# Designing a minibinder against a transglycosylase SLT domain protein

The target is a transglycosylase SLT domain-containing protein from an Acidobacteriota bacterium.

Target sequence: MDSLLKTFNVDQARRNRVAQAIVSSSRKHNVDARLIASVMIVESRGNPFAISHSDAVGIMQIHVPTWAQTLDEEGINLFKIEDNVDFGVRILKHYVEQYGHDEGIKRYNGWNIGDPESAQNAEAYLRKVQRVYLSAIPTQ

Starting binder sequence: MKLTFEEQAEAYNKNRKPLKRKTKKPSKKFKAKAKKAVNRLMKEAADLTDEEFDDFLEEEPAKLLKKLGSKGAYYIEEVMKKLIAKRKKLKKKQ

All structures here are predicted, and every effect on binding is computed from them rather than measured.

## Design 1

Q: What follows from Ala62Glu + Ser70Glu, in the binder's helix 3 and the loop after it?

A: The pair is predicted to be deleterious. Glu62 still lies against target Phe79, but Glu70 replaces a hydrogen bond to target Asp55 with a like charge beside it. Binder Leu65 and Ile84 also lose their aromatic partners. Repulsion is a plausible cause, though neither change is tested alone.

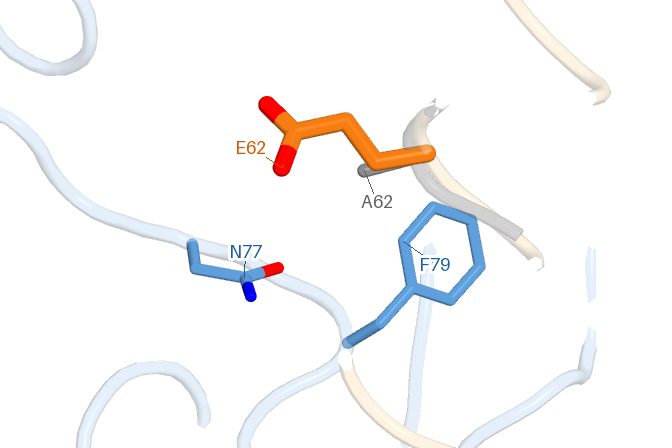
Ala62Glu near target Asn77 and Phe79, with the old side chain gray, the new one orange and target residues blue. Dashes in these pictures mark polar contacts in a single prediction; the text goes by what most predictions agree on, which may be fewer bonds.

## Design 2

Q: How does Met80Arg, in the binder's helix 4, fare?

A: It is strongly disfavored by the calculation. Met80 rests against target Phe49, whereas the arginine variant cannot be placed reliably. A charged group probably suits this hydrophobic contact poorly.

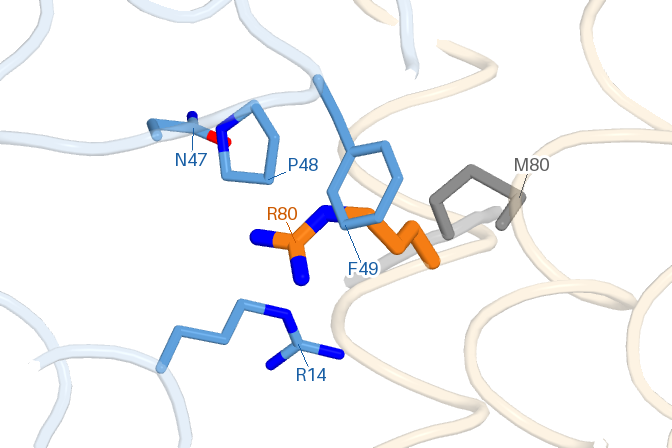
Met80Arg laid onto the earlier pose, with target Arg14, Asn47, Pro48 and Phe49.

## Design 3

Q: What does Leu65Pro do in helix 3?

A: It is predicted to diminish binding. Leucine's contact with target Phe79 disappears and the binder shifts. Binder Ser70 loses its hydrogen bond to target Asp55, and binder Glu77 approaches that same acid, offsetting some new packing from helix 4. Proline lacks a backbone NH and may distort the helix.

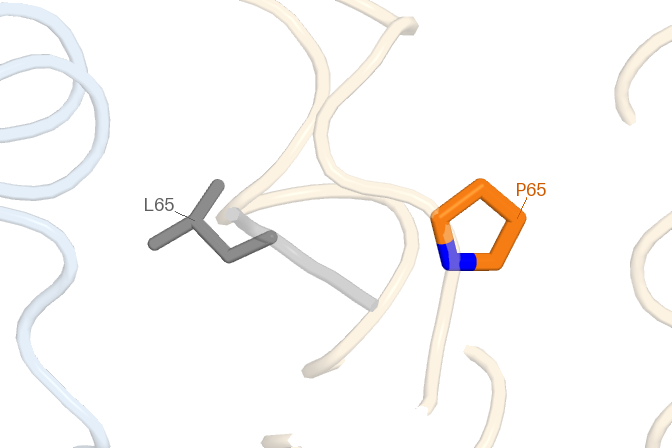
Leu65Pro, with the old binder laid onto the new pose and no target residue close enough to draw.

## Design 4

Q: What is the effect of Phe5Leu in helix 1?

A: The change is computed to be unfavorable. Phe5 nestles among target Trp67, Phe87, Arg90 and Ile91, and with leucine the pose becomes uncertain. The smaller side chain likely cannot match the ring's coverage of this largely hydrophobic patch.

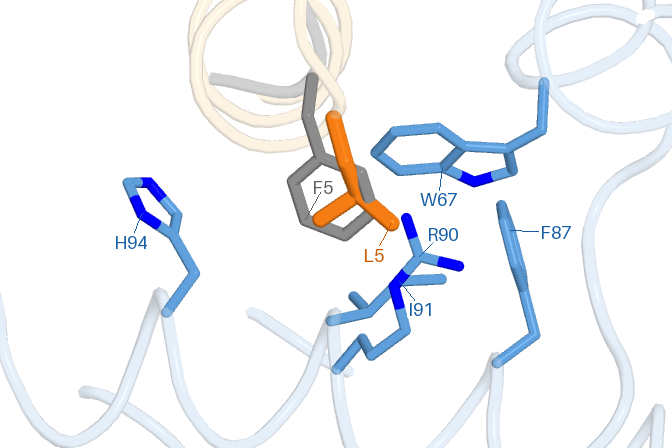
Phe5Leu with target Trp67, Phe87, Arg90, Ile91 and His94.

## Design 5

Q: How does the charge reversal Glu10Lys in helix 1 turn out?

A: It is predicted to be neutral. Glu10 hydrogen-bonds to target His94 and Tyr99, while lysine finds no lasting partner. Binder Phe5 gains contact with target His94, and binder Asn13 moves its hydrogen bond from target Tyr95 to Arg107, which may compensate. The incumbent stays.

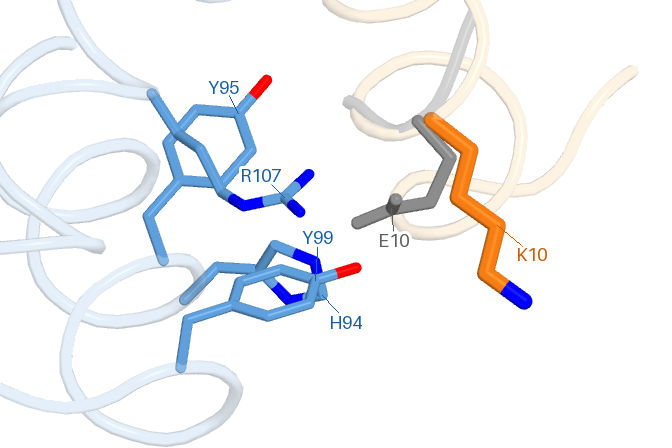
Glu10Lys with target His94, Tyr95, Tyr99 and Arg107.

## Design 6

Q: What comes of Lys22Ala, in a binder loop?

A: The calculation rates it level with the incumbent, and it is not kept. A backbone hydrogen bond to target His53 gives way to simple packing against that residue. The lysine side chain apparently contributes little.

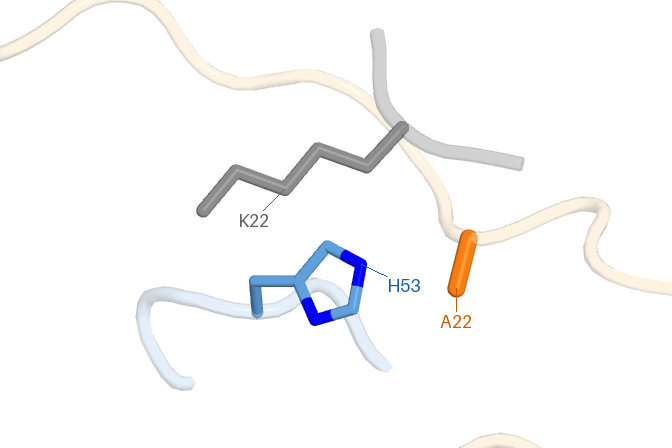
Lys22Ala beside target His53, with the old binder laid onto the new pose.

## Design 7

Q: What does Glu6Asn do in helix 1?

A: This change is predicted to be neutral and is left behind. Asparagine preserves the contact with target His94 and adds a hydrogen bond to it. An extra bond need not pay, perhaps because water serves these groups equally well.

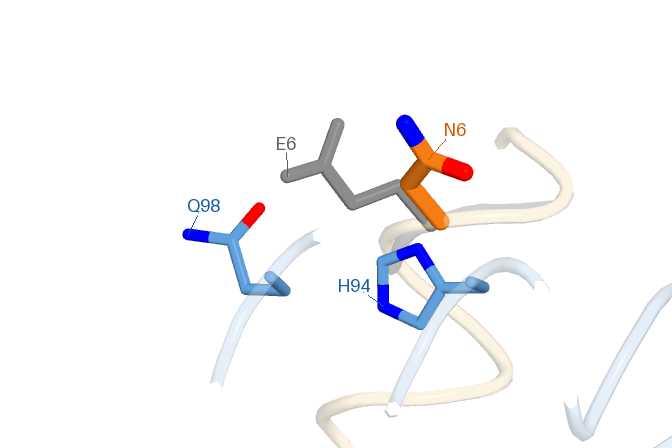
Glu6Asn with target His94 and Gln98.

## Design 8

Q: How does Met80Gln compare with the incumbent?

A: It is inferior by the score. Glutamine is uncharged and close to methionine in size, yet the model no longer settles on a dependable pose. Polarity itself therefore seems unwelcome against target Phe49.

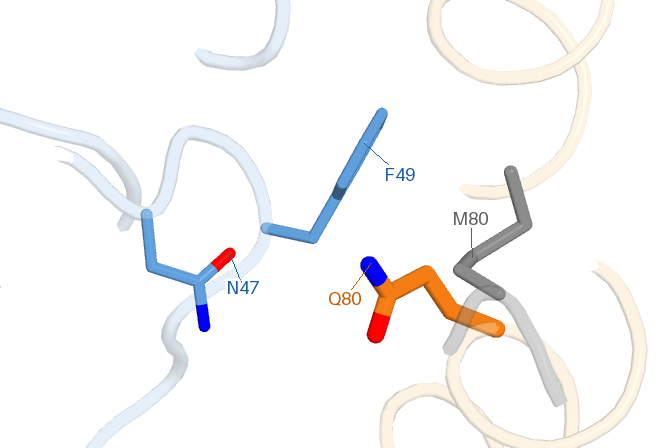
Met80Gln with target Asn47 and Phe49.

## Design 9

Q: What happens with Glu59Leu + Met80Glu, in helices 3 and 4?

A: Together they are predicted to diminish binding sharply, and the pose is unreliable. Glu59 has no consistent target partner, whereas Met80 covers target Phe49. The other substitutions at position 80 make the new glutamate the likelier cause, although Leu59 may contribute.

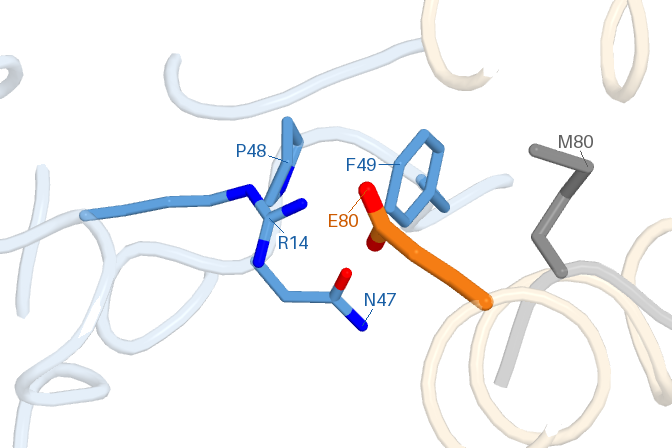
Met80Glu laid onto the earlier pose, with target Arg14, Asn47, Pro48 and Phe49.

## Design 10

Q: What does Leu65Phe do in helix 3?

A: It is predicted to boost binding. Leucine reaches only target Phe79, while phenylalanine also meets Ile51, Asp55, Val57 and Val64. The larger ring appears to fill a mostly hydrophobic hollow. Binder Ser70 adds a backbone hydrogen bond to target Asp55, and binder Glu77 switches its hydrogen bond from target Asn47 to the Ile51 backbone. This design becomes the incumbent.

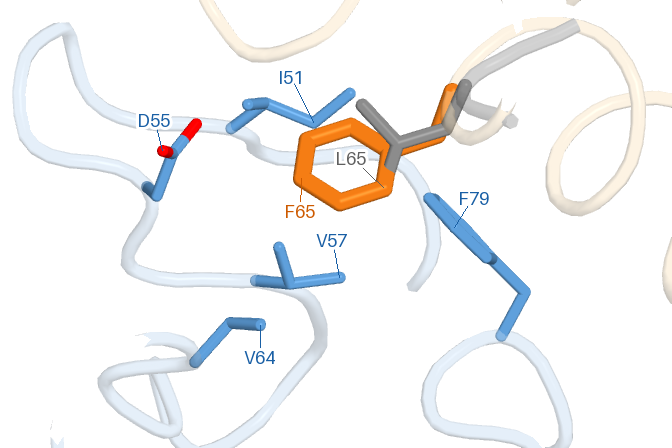
Leu65Phe with target Ile51, Asp55, Val57, Val64 and Phe79.

## Design 11

Q: How does the loop change Ser70Gln fare on top of Phe65?

A: The calculation disfavors it. In the incumbent, Ser70 hydrogen-bonds to target Asp55 and the His53 backbone. Glutamine still touches both but bonds to the target's Ser52 backbone instead. Its longer side chain probably overshoots a site suited to a short hydroxyl.

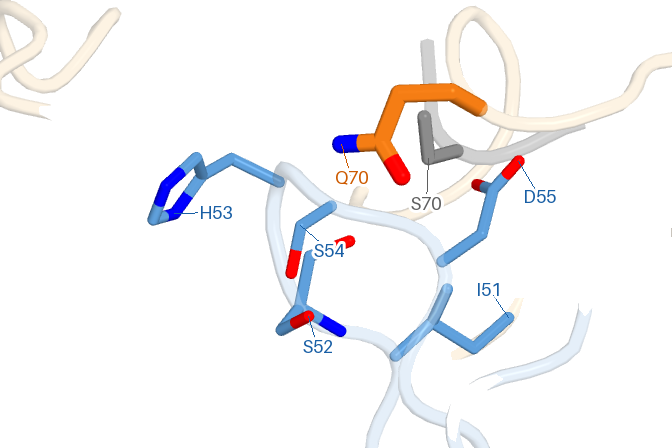
Ser70Gln with target Ile51, Ser52, His53, Ser54 and Asp55.

## Design 12

Q: What results from Arg21Asn + Ala62Asn, in a loop and helix 3?

A: The pair is computed to make no real difference and is not kept. Position 21 has no stable target contact either way. Asn62 sits more fully against target Asn77 and Phe79, which alanine only grazes, without evident benefit.

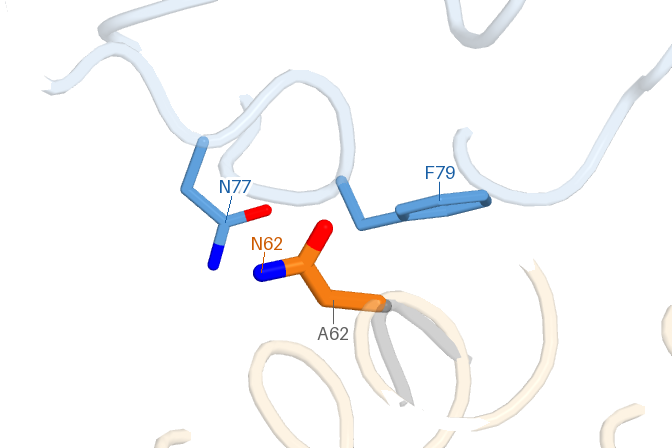
Ala62Asn with target Asn77 and Phe79.

## Design 13

Q: What about Glu10Asp + Ile76Leu, in helices 1 and 4?

A: This combination is predicted to be deleterious. The shorter Asp10 keeps the hydrogen bond to target Tyr99 but loses the one to His94, and binder Asn13 stops bonding to target Tyr95. Leu76 retains target Ile51 and adds Phe79. Since lysine is tolerated at position 10, the lost bonds alone do not clearly explain the result.

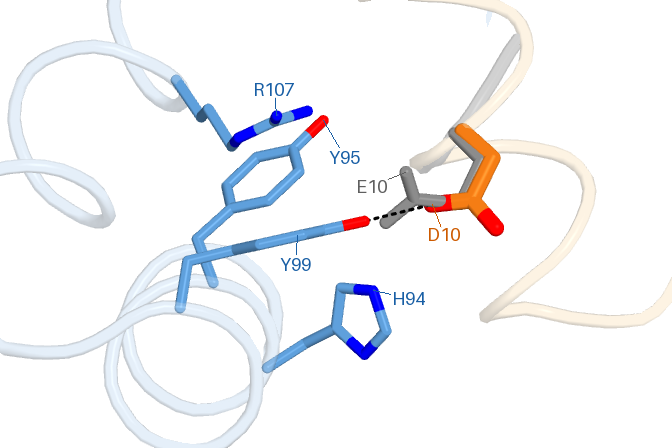
Glu10Asp with target His94, Tyr95, Tyr99 and Arg107.

## Design 14

Q: What is the effect of Asn13Glu in helix 1?

A: It is computed to be unfavorable. Asn13 hydrogen-bonds to target Tyr95 and the Trp111 backbone, while glutamate merely leans on Tyr95. Binder Glu10 also loses its hydrogen bonds, and binder Lys2 its salt bridge to target Glu73. Glutamate is longer and lacks asparagine's side-chain donor, which may unsettle the helix's fit.

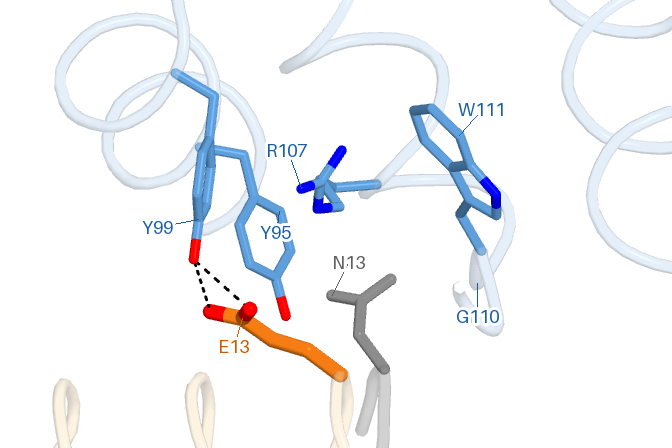
Asn13Glu with target Tyr95, Tyr99, Arg107, Gly110 and Trp111.

## Design 15

Q: How does Glu10Asp + Glu58Phe, in helices 1 and 3, compare?

A: It is inferior to the incumbent by the score. Asp10 only brushes target His94 and Tyr99. Phe58 spreads across target Pro48, Phe49, Phe79 and Ile81, but gives up the salt bridge to Arg17 and the backbone hydrogen bond to Asn77. The added packing may not repay those polar losses, though the two changes cannot be separated.

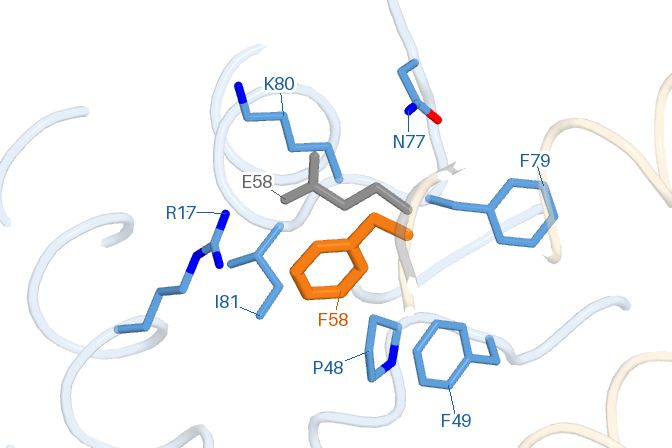
Glu58Phe with target Arg17, Pro48, Phe49, Asn77, Phe79, Lys80 and Ile81.

## Design 16

Q: What does Glu58Asp do in helix 3?

A: It is predicted to be beneficial. Aspartate keeps the interactions with target Arg17, Asn77 and Lys80 and adds a salt bridge to Arg14, although target Glu82 remains close. Binder Asp54 now pairs with both arginines too. The shorter acid may let the helix settle nearer this basic patch. Asp58 joins Phe65 in the incumbent.

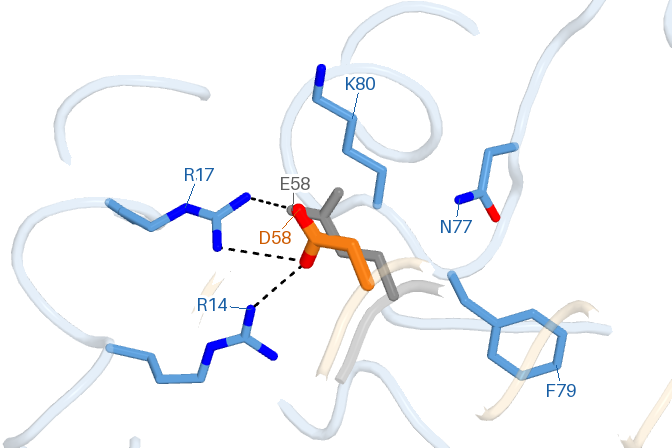
Glu58Asp with target Arg14, Arg17, Asn77, Phe79 and Lys80.

## Design 17

Q: How does Met80Trp turn out?

A: It is disfavored by the calculation. Tryptophan preserves the contact with target Phe49 but finds no new partner, and binder Glu77 trades its bond to the target's Ile51 backbone for one to Asn47. The contacts give no clear cause, but hydrophobicity alone is evidently insufficient here.

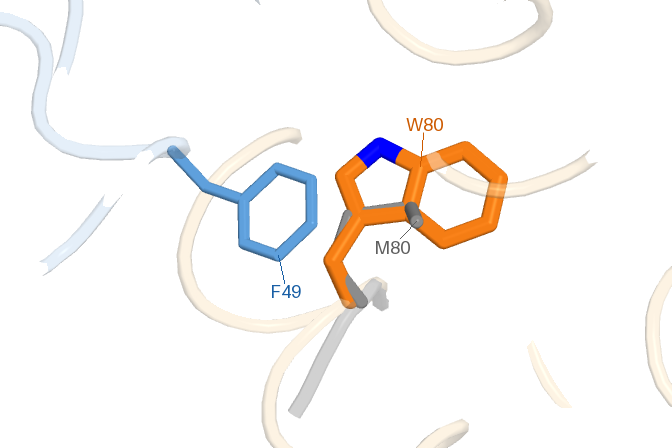
Met80Trp with target Phe49.

## Design 18

Q: What follows from Tyr12Asn + Asp58Glu, in helices 1 and 3?

A: The pair is predicted to diminish binding. Tyr12 lies against target His63, Thr66, Asn109 and Gly110 and bonds to the Asn109 backbone. Asparagine bonds to Thr66 and Tyr95 instead, and neighboring binder residues lose links to target Trp111, Asn112 and Glu117. Glu58 drops the bridge to target Arg14, reversing an earlier gain, so the tyrosine's share is uncertain.

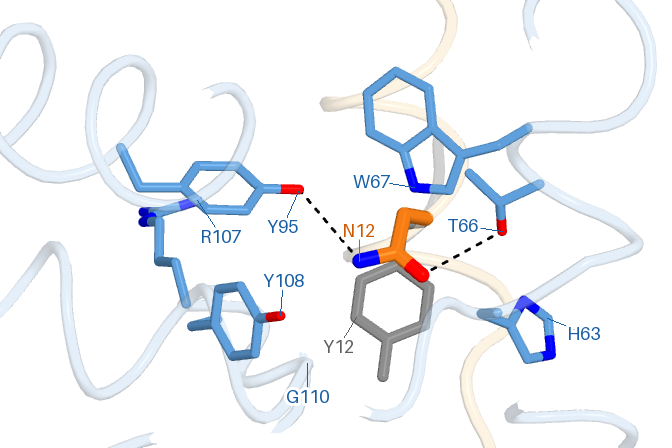
Tyr12Asn with target His63, Thr66, Trp67, Tyr95, Arg107, Tyr108 and Gly110.

## Design 19

Q: What comes of Met1Ser + Arg16Tyr, at the binder's N-terminus and in the loop after helix 1?

A: The calculation favors the pair, and both changes are kept. Position 1 only skims target Gln69 either way. Arg16 touches target Gly110 and bonds to the Asn109 backbone, while Tyr16 covers Asn109, Gly110 and Ser118 and bonds through its own backbone to Asn112. The ring's broader contact is the likelier source of the gain, though it is not tested alone.

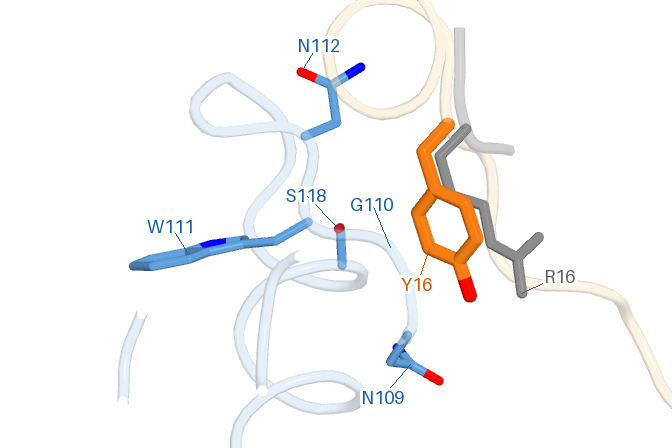
Arg16Tyr with target Asn109, Gly110, Trp111, Asn112 and Ser118.

## What this target wants from a binder

The best design overall is Design 19, carrying Met1Ser + Arg16Tyr + Glu58Asp + Leu65Phe. It is predicted to be far superior to the start, with a confidently modelled interface.

Final binder sequence: SKLTFEEQAEAYNKNYKPLKRKTKKPSKKFKAKAKKAVNRLMKEAADLTDEEFDDFLDEEPAKLFKKLGSKGAYYIEEVMKKLIAKRKKLKKKQ

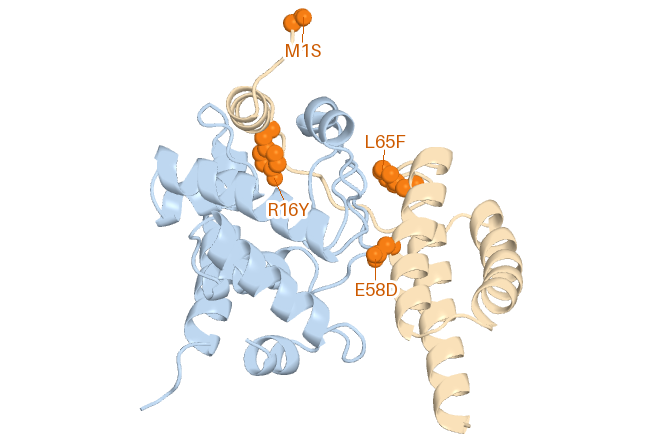
The final complex, with the target pale blue, the binder pale orange and the side chains that differ from the start as orange spheres.

Along binder helix 1, the predictions favor Phe5 against target Trp67, Phe87, Arg90 and Ile91, and the short amide of Asn13 bonding to target Tyr95 and Trp111. Tyrosines at binder positions 12 and 16 appear to suit the target loop around Gly110, though each is tested only in a paired change.

Along helices 3 and 4, they favor Phe65 among target Ile51, Val57 and Phe79, the flexible, nonpolar Met80 against target Phe49, and a small Ser70 bonding to target Asp55. Position 58 does best with a short acid. Its salt bridge to target Arg17 persists in the final model, while the one to Arg14 does not.

The predictions disfavor charged, polar or very bulky residues at binder position 80, proline at 65, leucine at 5, glutamate at 13 and longer polar side chains at 70. Positions 6, 10, 21, 22 and 62 tolerate some substitutions without gain, although both designs containing Asp10 are computed to be unfavorable.